Biochemist: What is the target?

Structural biologist: A cytotoxin from Effusibacillus, possibly just one domain of it. The site combines helical residues with nearby loops and strands, and our binder is a nanobody.

Biochemist: Here are the sequences, each numbered sequentially rather than by an antibody scheme.

Target: MIVVRSDRFVKVFKKLGSKEEQKRIICALELMGRDFRHPSLRVKRIQGTEALWEASASMDLRIVFEMTEDAIYLYRCGQHDILNRL

Starting nanobody: QVQLQESGGGLVQAGGSLRLSCAASGNNFSTYEMGWYRQAPGKEREFVAGILDDSALYADSVKGRFTISRDNAKNTVYLQMNSLKPEDTAVYYCAAMDYAVNAQYWGQGTQVTVSS

A model of the two together, with the target as the first chain:
Amino acid sequence: MIVVRSDRFVKVFKKLGSKEEQKRIICALELMGRDFRHPSLRVKRIQGTEALWEASASMDLRIVFEMTEDAIYLYRCGQHDILNRL
Amino acid sequence: QVQLQESGGGLVQAGGSLRLSCAASGNNFSTYEMGWYRQAPGKEREFVAGILDDSALYADSVKGRFTISRDNAKNTVYLQMNSLKPEDTAVYYCAAMDYAVNAQYWGQGTQVTVSS
């Protein structure tokens, strides 16, 4: 799978509160590109949206994206409560 | 499955410190992400800190005051809580995430009360 990031995703990523959070997000993105079905990512649809999915980068960190047959389009990342603002 | 037992909670004055411990049963402790959540009365359970290998993550509200650590030989994770505030009052829950089988386990919780 090709992983595509937007300017908005990059801005949100740079505003994460620590370098450790950034490292966790990067590791998860690399795994999503190799194997988005990997159990540790816990990929699932976000209820109440038509096109958004979530993946886990830690117990609390999430990546929000859209998915086509060939590509993952990154939308946002952050602590789990970002799912409440979609 | 995995059993988690918290200890070290109690009553403390604002500005004080506590150290929570969580003992885990079973094998494979070193492969889990271990963490702490808390739940104040009338609020949803919220993430406090987590640790996977040597990588520790913290909620913004506790950064600089709380430190998570683990001892894989003792199957134990710790939360050192310094500079405690009344808003830290909550039941603190230990959590373990086993990513290999996508399972998360919870302790029964330990009460932390910070008086002003």

Structural biologist: All the structures and binding outcomes here are computed, and none has been tested experimentally. At the start, the nanobody's Glu33 forms a salt bridge with target Arg24, CDR2 covers the helix bearing that arginine, and CDR3 meets target Ser40, Arg42 and Met59.

Biochemist: What happens with glutamine in place of Tyr99 and aspartate in place of Asn102, in CDR3?

Structural biologist: Tyr99 packs against target Ser40 and hydrogen-bonds to the Met59 backbone, while Asn102 packs and hydrogen-bonds with target Arg42. The mutant is predicted to bind more tightly and becomes the working design. Gln99 only grazes the target, and Asp102 still rests on Arg42. In the nanobody framework, Lys63 loses its salt bridge to target Glu21, but Tyr37 and Phe47 gain packing on Met59. That packing may explain the gain, though neither mutation can be credited alone.

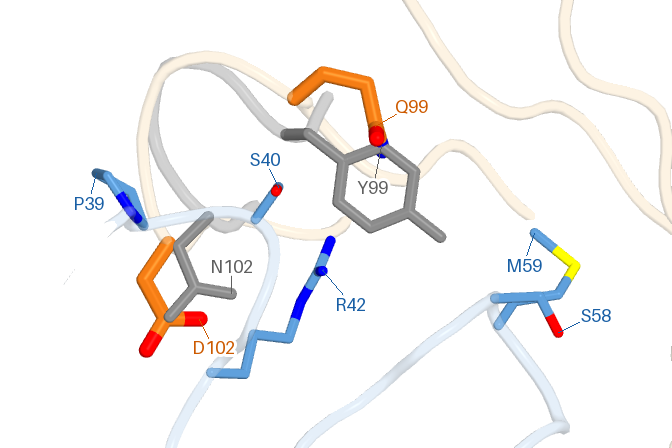
Glutamine in place of Tyr99 and aspartate in place of Asn102 near target Ser40, Arg42 and Met59, with old side chains gray, new ones orange and target residues blue. Only one of the repeated predictions is pictured each time, with dashes for its possible hydrogen bonds; the discussion ignores those that don't recur across predictions.

Biochemist: And aspartate in place of Ile51, with asparagine in place of Ala56?

Structural biologist: These CDR2 residues just brush target Arg24 and Glu20, respectively. Predicted binding is far weaker, with no reliable pose. Ile51 may support the loop from inside, where a charge would be costly.

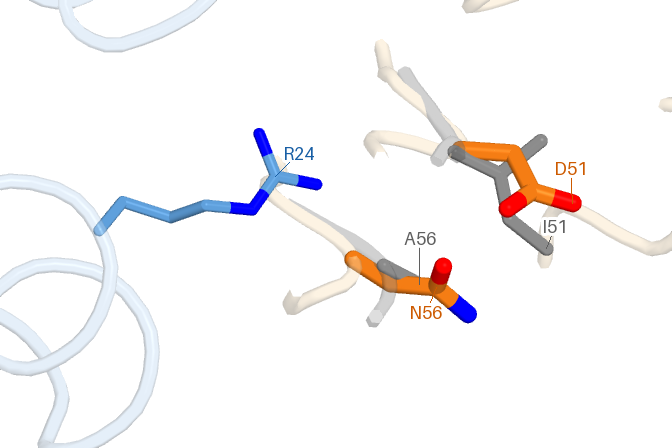
Aspartate in place of Ile51 and asparagine in place of Ala56, overlaid on the earlier pose near target Arg24.

Biochemist: What about tyrosine in place of Leu52 and serine in place of Gln99?

Structural biologist: Leu52, in CDR2, packs against target Arg24, and Gln99 skims His38, Ser40 and Arg42. This mutant is predicted to bind much more weakly and cannot be placed confidently. Leucine may suit the arginine's hydrocarbon stem particularly well, but the serine could also be responsible.

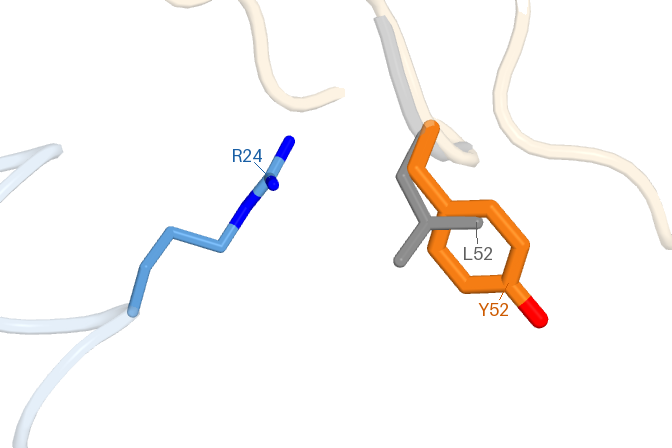
Tyrosine in place of Leu52, overlaid on the earlier pose beside target Arg24.

Biochemist: Phenylalanine in place of Ala95, and aspartate in place of Val101?

Structural biologist: Both lie in CDR3, Ala95 lightly touching target Met59 and Val101 grazing Pro39. The pair is predicted to bind more weakly. Yet Phe95 packs on Met59, the Asp101 backbone hydrogen-bonds to target Arg42, and the nanobody's Met97 gains packing on that arginine. These contacts do not explain the loss.

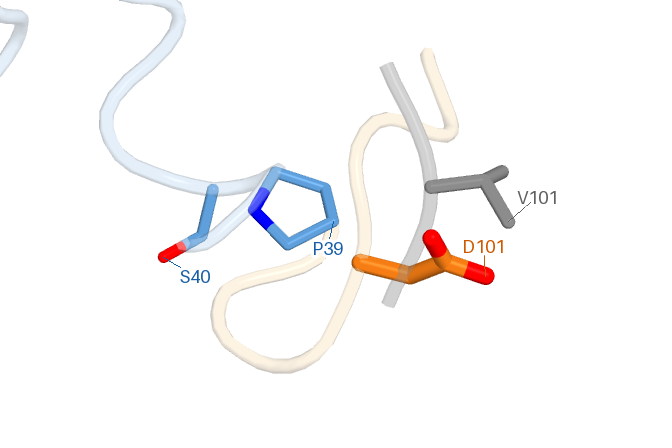
Aspartate in place of Val101, near target Pro39 and Ser40.

Biochemist: How does CDR2 take valine in place of Gly50 and isoleucine in place of Leu57?

Structural biologist: Gly50 scarcely meets target Met59, whereas Leu57 nestles against Glu20, Glu21, Arg24 and Leu61. The prediction is much weaker binding, without a dependable pose. Valine may crowd the glycine's space, or isoleucine's different branching may spoil the leucine's fit.

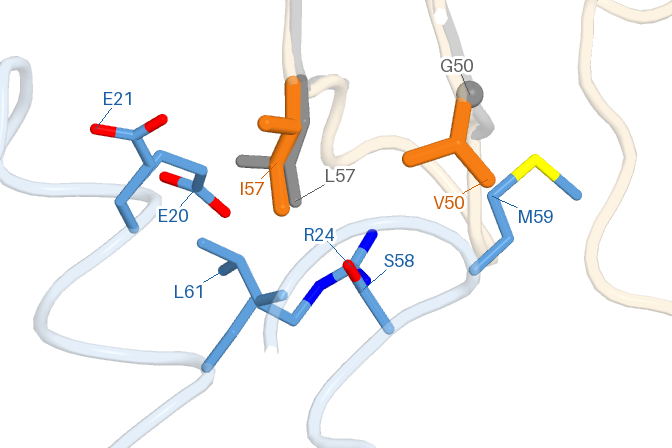
Valine in place of Gly50 and isoleucine in place of Leu57, overlaid on the earlier pose near target Glu20, Arg24, Met59 and Leu61.

Biochemist: Suppose we put glutamate in place of Leu52 and histidine in place of Ser55.

Structural biologist: Leu52 lies against target Arg24, and Ser55, also in CDR2, hydrogen-bonds to Glu20 and Arg24. The mutant is expected to bind far more weakly, and no convincing pose emerges. Glutamate complements arginine's charge, but that probably cannot make up for disturbed packing and hydrogen bonds.

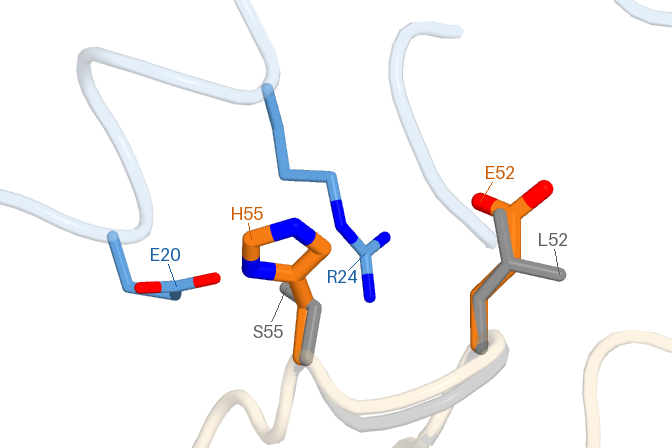
Glutamate in place of Leu52 and histidine in place of Ser55, overlaid on the earlier pose by target Glu20 and Arg24.

Biochemist: What of alanine in place of Gly35 and proline in place of Asp102?

Structural biologist: Gly35, in CDR1, brushes target Met59, and Asp102 packs on Arg42. Predicted binding weakens. The nanobody's Ala35 and Met97 gain packing on Met59 and Arg42, respectively, but Tyr37 and Phe47 lose theirs on Met59, and Pro102 only skims target Pro39 and Arg42. A methyl group may be a poor substitute for those aromatic rings.

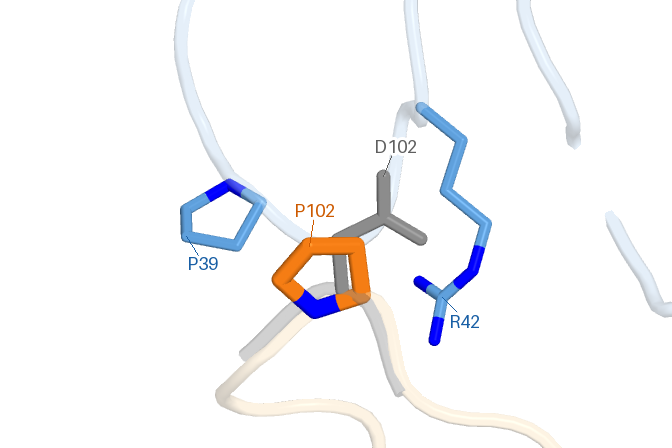
Proline in place of Asp102, near target Pro39 and Arg42.

Biochemist: Arginine in place of Leu57, with asparagine in place of Val101?

Structural biologist: Leu57 sits among target Glu20, Glu21, Arg24 and Leu61, while Val101 grazes Pro39. This one is predicted to bind far more weakly, with its placement uncertain. Despite the nearby glutamates, the spot may need leucine's shape more than a positive charge.

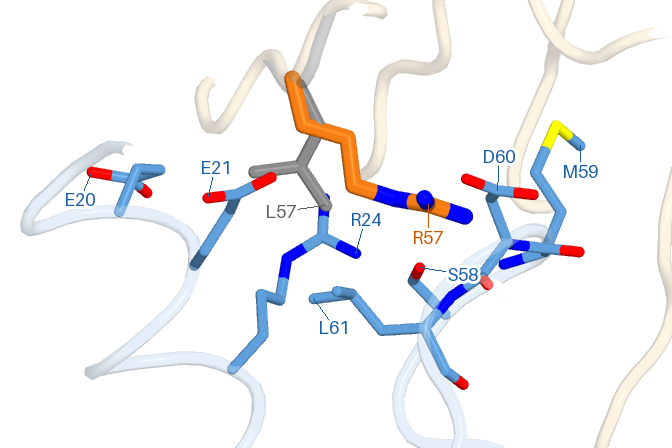
Arginine in place of Leu57, overlaid on the earlier pose among target Glu20, Glu21, Arg24 and Leu61.

Biochemist: And serine in place of Gln99, plus tyrosine in place of Asp102?

Structural biologist: Gln99 lightly contacts target His38, Ser40 and Arg42, and Asp102 leans on Arg42. Modelled binding is much weaker, with no trustworthy pose. Both mutants carrying Ser99 fare badly, so serine may be too short here, although the tyrosine could also crowd Arg42.

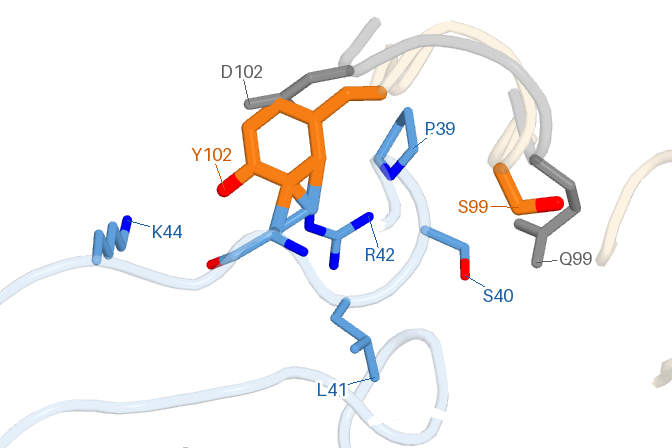
Serine in place of Gln99 and tyrosine in place of Asp102, near target Pro39, Ser40 and Arg42.

Biochemist: What about lysine in place of Ala56 and valine in place of Leu57?

Structural biologist: Ala56 skims target Glu20, beside Leu57's broad contact with the helix and Leu61. The mutant is predicted to bind much more weakly and finds no clear pose. Isoleucine, arginine and valine at 57 all accompany large losses, suggesting a specific fit for leucine, though none appears alone.

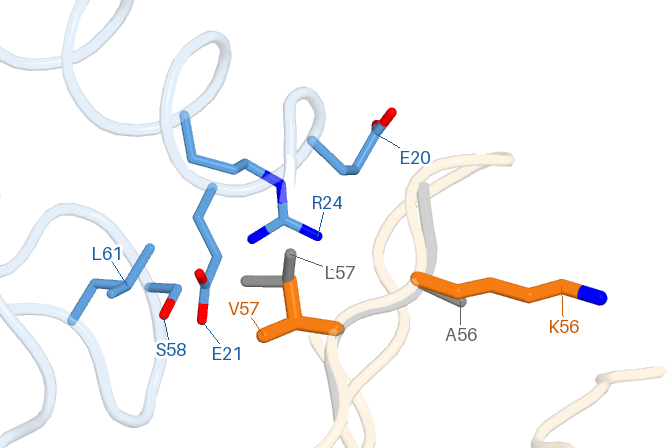
Lysine in place of Ala56 and valine in place of Leu57, overlaid on the earlier pose near target Glu20, Glu21, Arg24 and Leu61.

Biochemist: Tyrosine in place of Ile51, and glutamine in place of Met97?

Structural biologist: Ile51 brushes target Arg24, and Met97, in CDR3, packs against target Met59. Far weaker binding is predicted, and the pose is unresolved. Glutamine may spoil a hydrophobic contact between the methionines, or tyrosine may disturb CDR2's support.

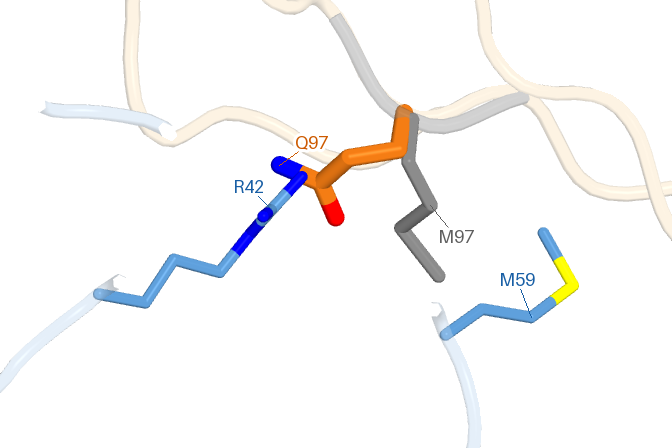
Glutamine in place of Met97, overlaid on the earlier pose near target Arg42 and Met59.

Biochemist: How about threonine in place of Tyr58 and valine in place of Ala103?

Structural biologist: Tyr58, in CDR2, only grazes target Gln79, and Ala103, in CDR3, makes no consistent contact. The mutant is predicted to bind far more weakly, with no credible pose. The contacts offer no explanation. Both new side chains branch near the backbone and might reshape the loops.

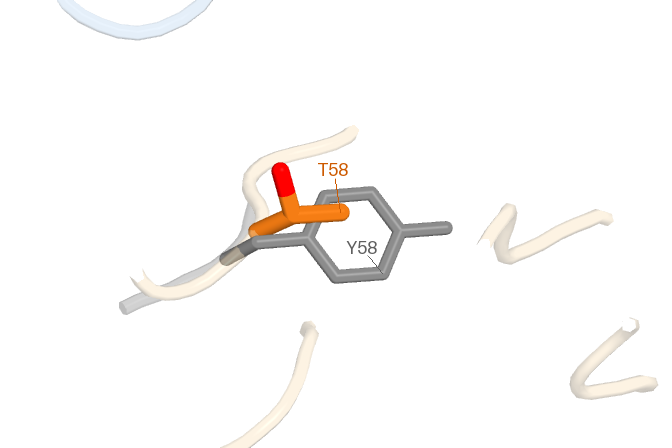
Threonine in place of Tyr58, with no target residue close enough to draw.

Biochemist: And isoleucine in place of Leu52, with glutamate in place of Asp98?

Structural biologist: Leu52 rests on target Arg24, while Asp98, in CDR3, just reaches Arg42. Predicted binding falls sharply, leaving no reliable pose. Both mutations preserve the chemistry, so shape and reach probably matter at one or both positions.

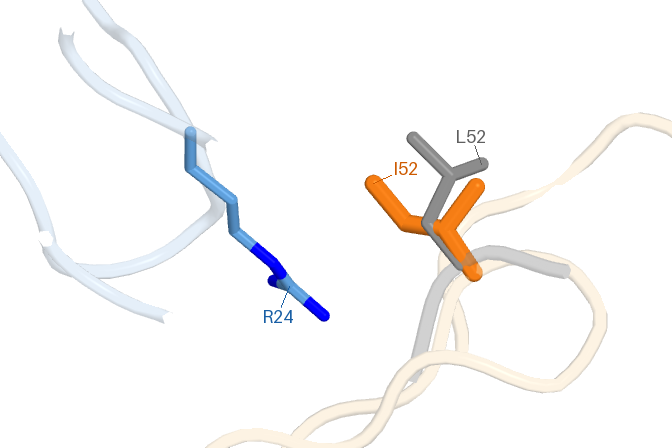
Isoleucine in place of Leu52, beside target Arg24.

Biochemist: Serine in place of Met34, and valine in place of Leu52?

Structural biologist: Met34, in CDR1, hardly contacts target Met59, and Leu52 packs on Arg24. The pair is expected to bind much more weakly, with no settled pose. Valine may miss leucine's fit, and position 34 usually points into a nanobody's core, where serine could leave a cavity.

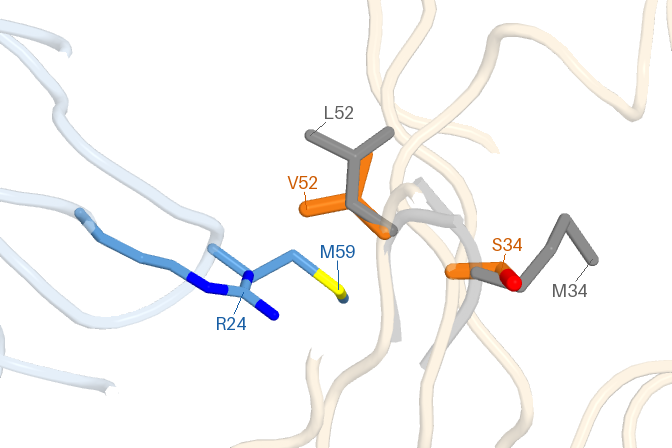
Serine in place of Met34 and valine in place of Leu52, near target Met59 and Arg24.

Biochemist: What follows from lysine in place of Ser55 and serine in place of Asp98?

Structural biologist: Ser55 hydrogen-bonds to target Glu20 and Arg24, and Asp98 brushes Arg42. The mutant is predicted to bind more weakly, in a different pose. Lys55 packs on target Met59 and forms a salt bridge with target Asp60, while Ser98 has no stable contact. Ser55's hydrogen bonds may help hold the original orientation.

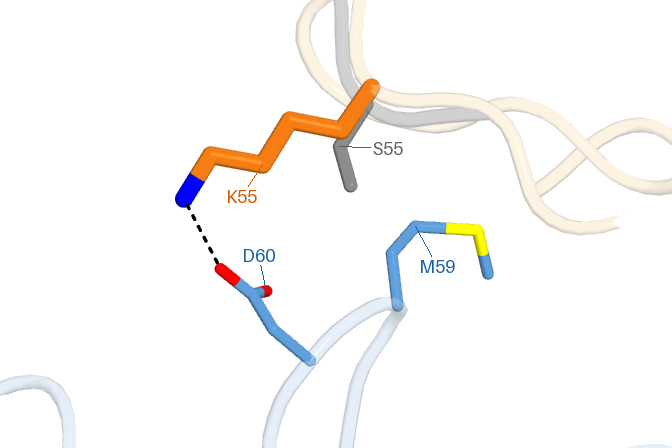
Lysine in place of Ser55 near target Met59 and Asp60, with the old binder overlaid on the new pose.

Biochemist: Glutamate in place of Tyr58, with glutamine in place of Asp102?

Structural biologist: Tyr58 grazes target Gln79, and Asp102 packs against Arg42. This mutant is predicted to bind more tightly and becomes the working design. Glu58 makes no lasting contact, Gln102 keeps the packing on Arg42, and the nanobody's Gln99 now packs on target Ser40. CDR3 may sit better, though either mutation could be the cause.

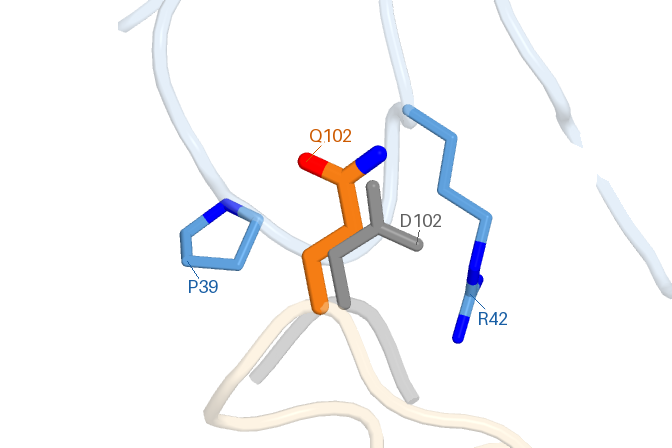
Glutamine in place of Asp102, near target Pro39 and Arg42.

Biochemist: And asparagine in place of Leu52, with threonine in place of Ala100?

Structural biologist: Leu52 lies on target Arg24, and Ala100, in CDR3, skims Pro39. Binding is predicted to be far weaker, with no dependable pose. Every replacement of Leu52, polar or hydrophobic, accompanies a large loss. That points to leucine's shape, although each comes with another mutation.

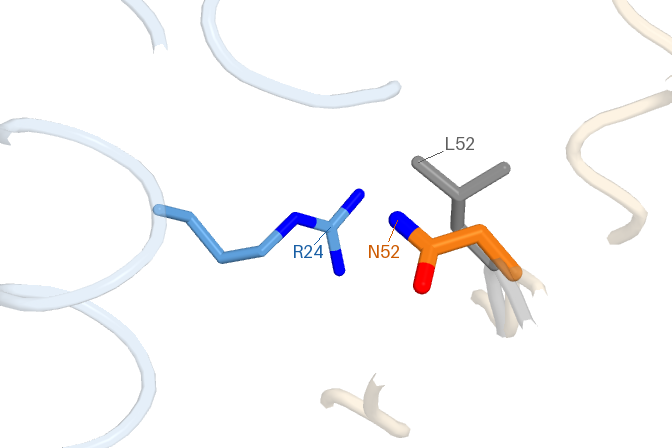
Asparagine in place of Leu52, overlaid on the earlier pose beside target Arg24.

Biochemist: Which design is best overall?

Structural biologist: The working design, with glutamate in place of Tyr58, glutamine in place of Tyr99 and glutamine in place of Asn102. It is predicted to bind more tightly than the start, and its modelled interface is moderately confident.

Final nanobody: QVQLQESGGGLVQAGGSLRLSCAASGNNFSTYEMGWYRQAPGKEREFVAGILDDSALEADSVKGRFTISRDNAKNTVYLQMNSLKPEDTAVYYCAAMDQAVQAQYWGQGTQVTVSS

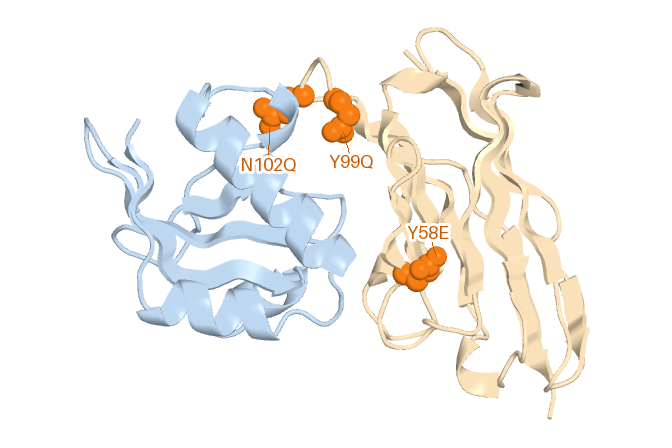
The whole final complex, with the target pale blue, the binder pale orange and side chains that differ from the start as orange spheres.

Biochemist: So what does this target want from a binder?

Structural biologist: At the helix, the predictions favor an acidic Glu33 paired with target Arg24, a small, polar Ser55 hydrogen-bonding to target Glu20 and Arg24, and leucines at binder positions 52 and 57 for close packing. They favor surrounding target Met59 with the binder's hydrophobic Tyr37, Phe47 and Met97, while Glu33 and Tyr37 hydrogen-bond to its backbone. The binder's Asp60 adds a hydrogen bond to target Gln79. In CDR3, they favor neutral, polar glutamines at 99 and 102 against target Ser40 and Arg42, with Asp98's backbone also bonding to Arg42.

Since the mutations come in pairs, the cautions are tentative. The predictions argue against replacing either leucine, even conservatively, enlarging the binder's Gly35, Gly50, Ser55 or Ala95, shortening Gln99 to serine, putting proline or tyrosine at 102, or disturbing the likely supports Met34 and Ile51.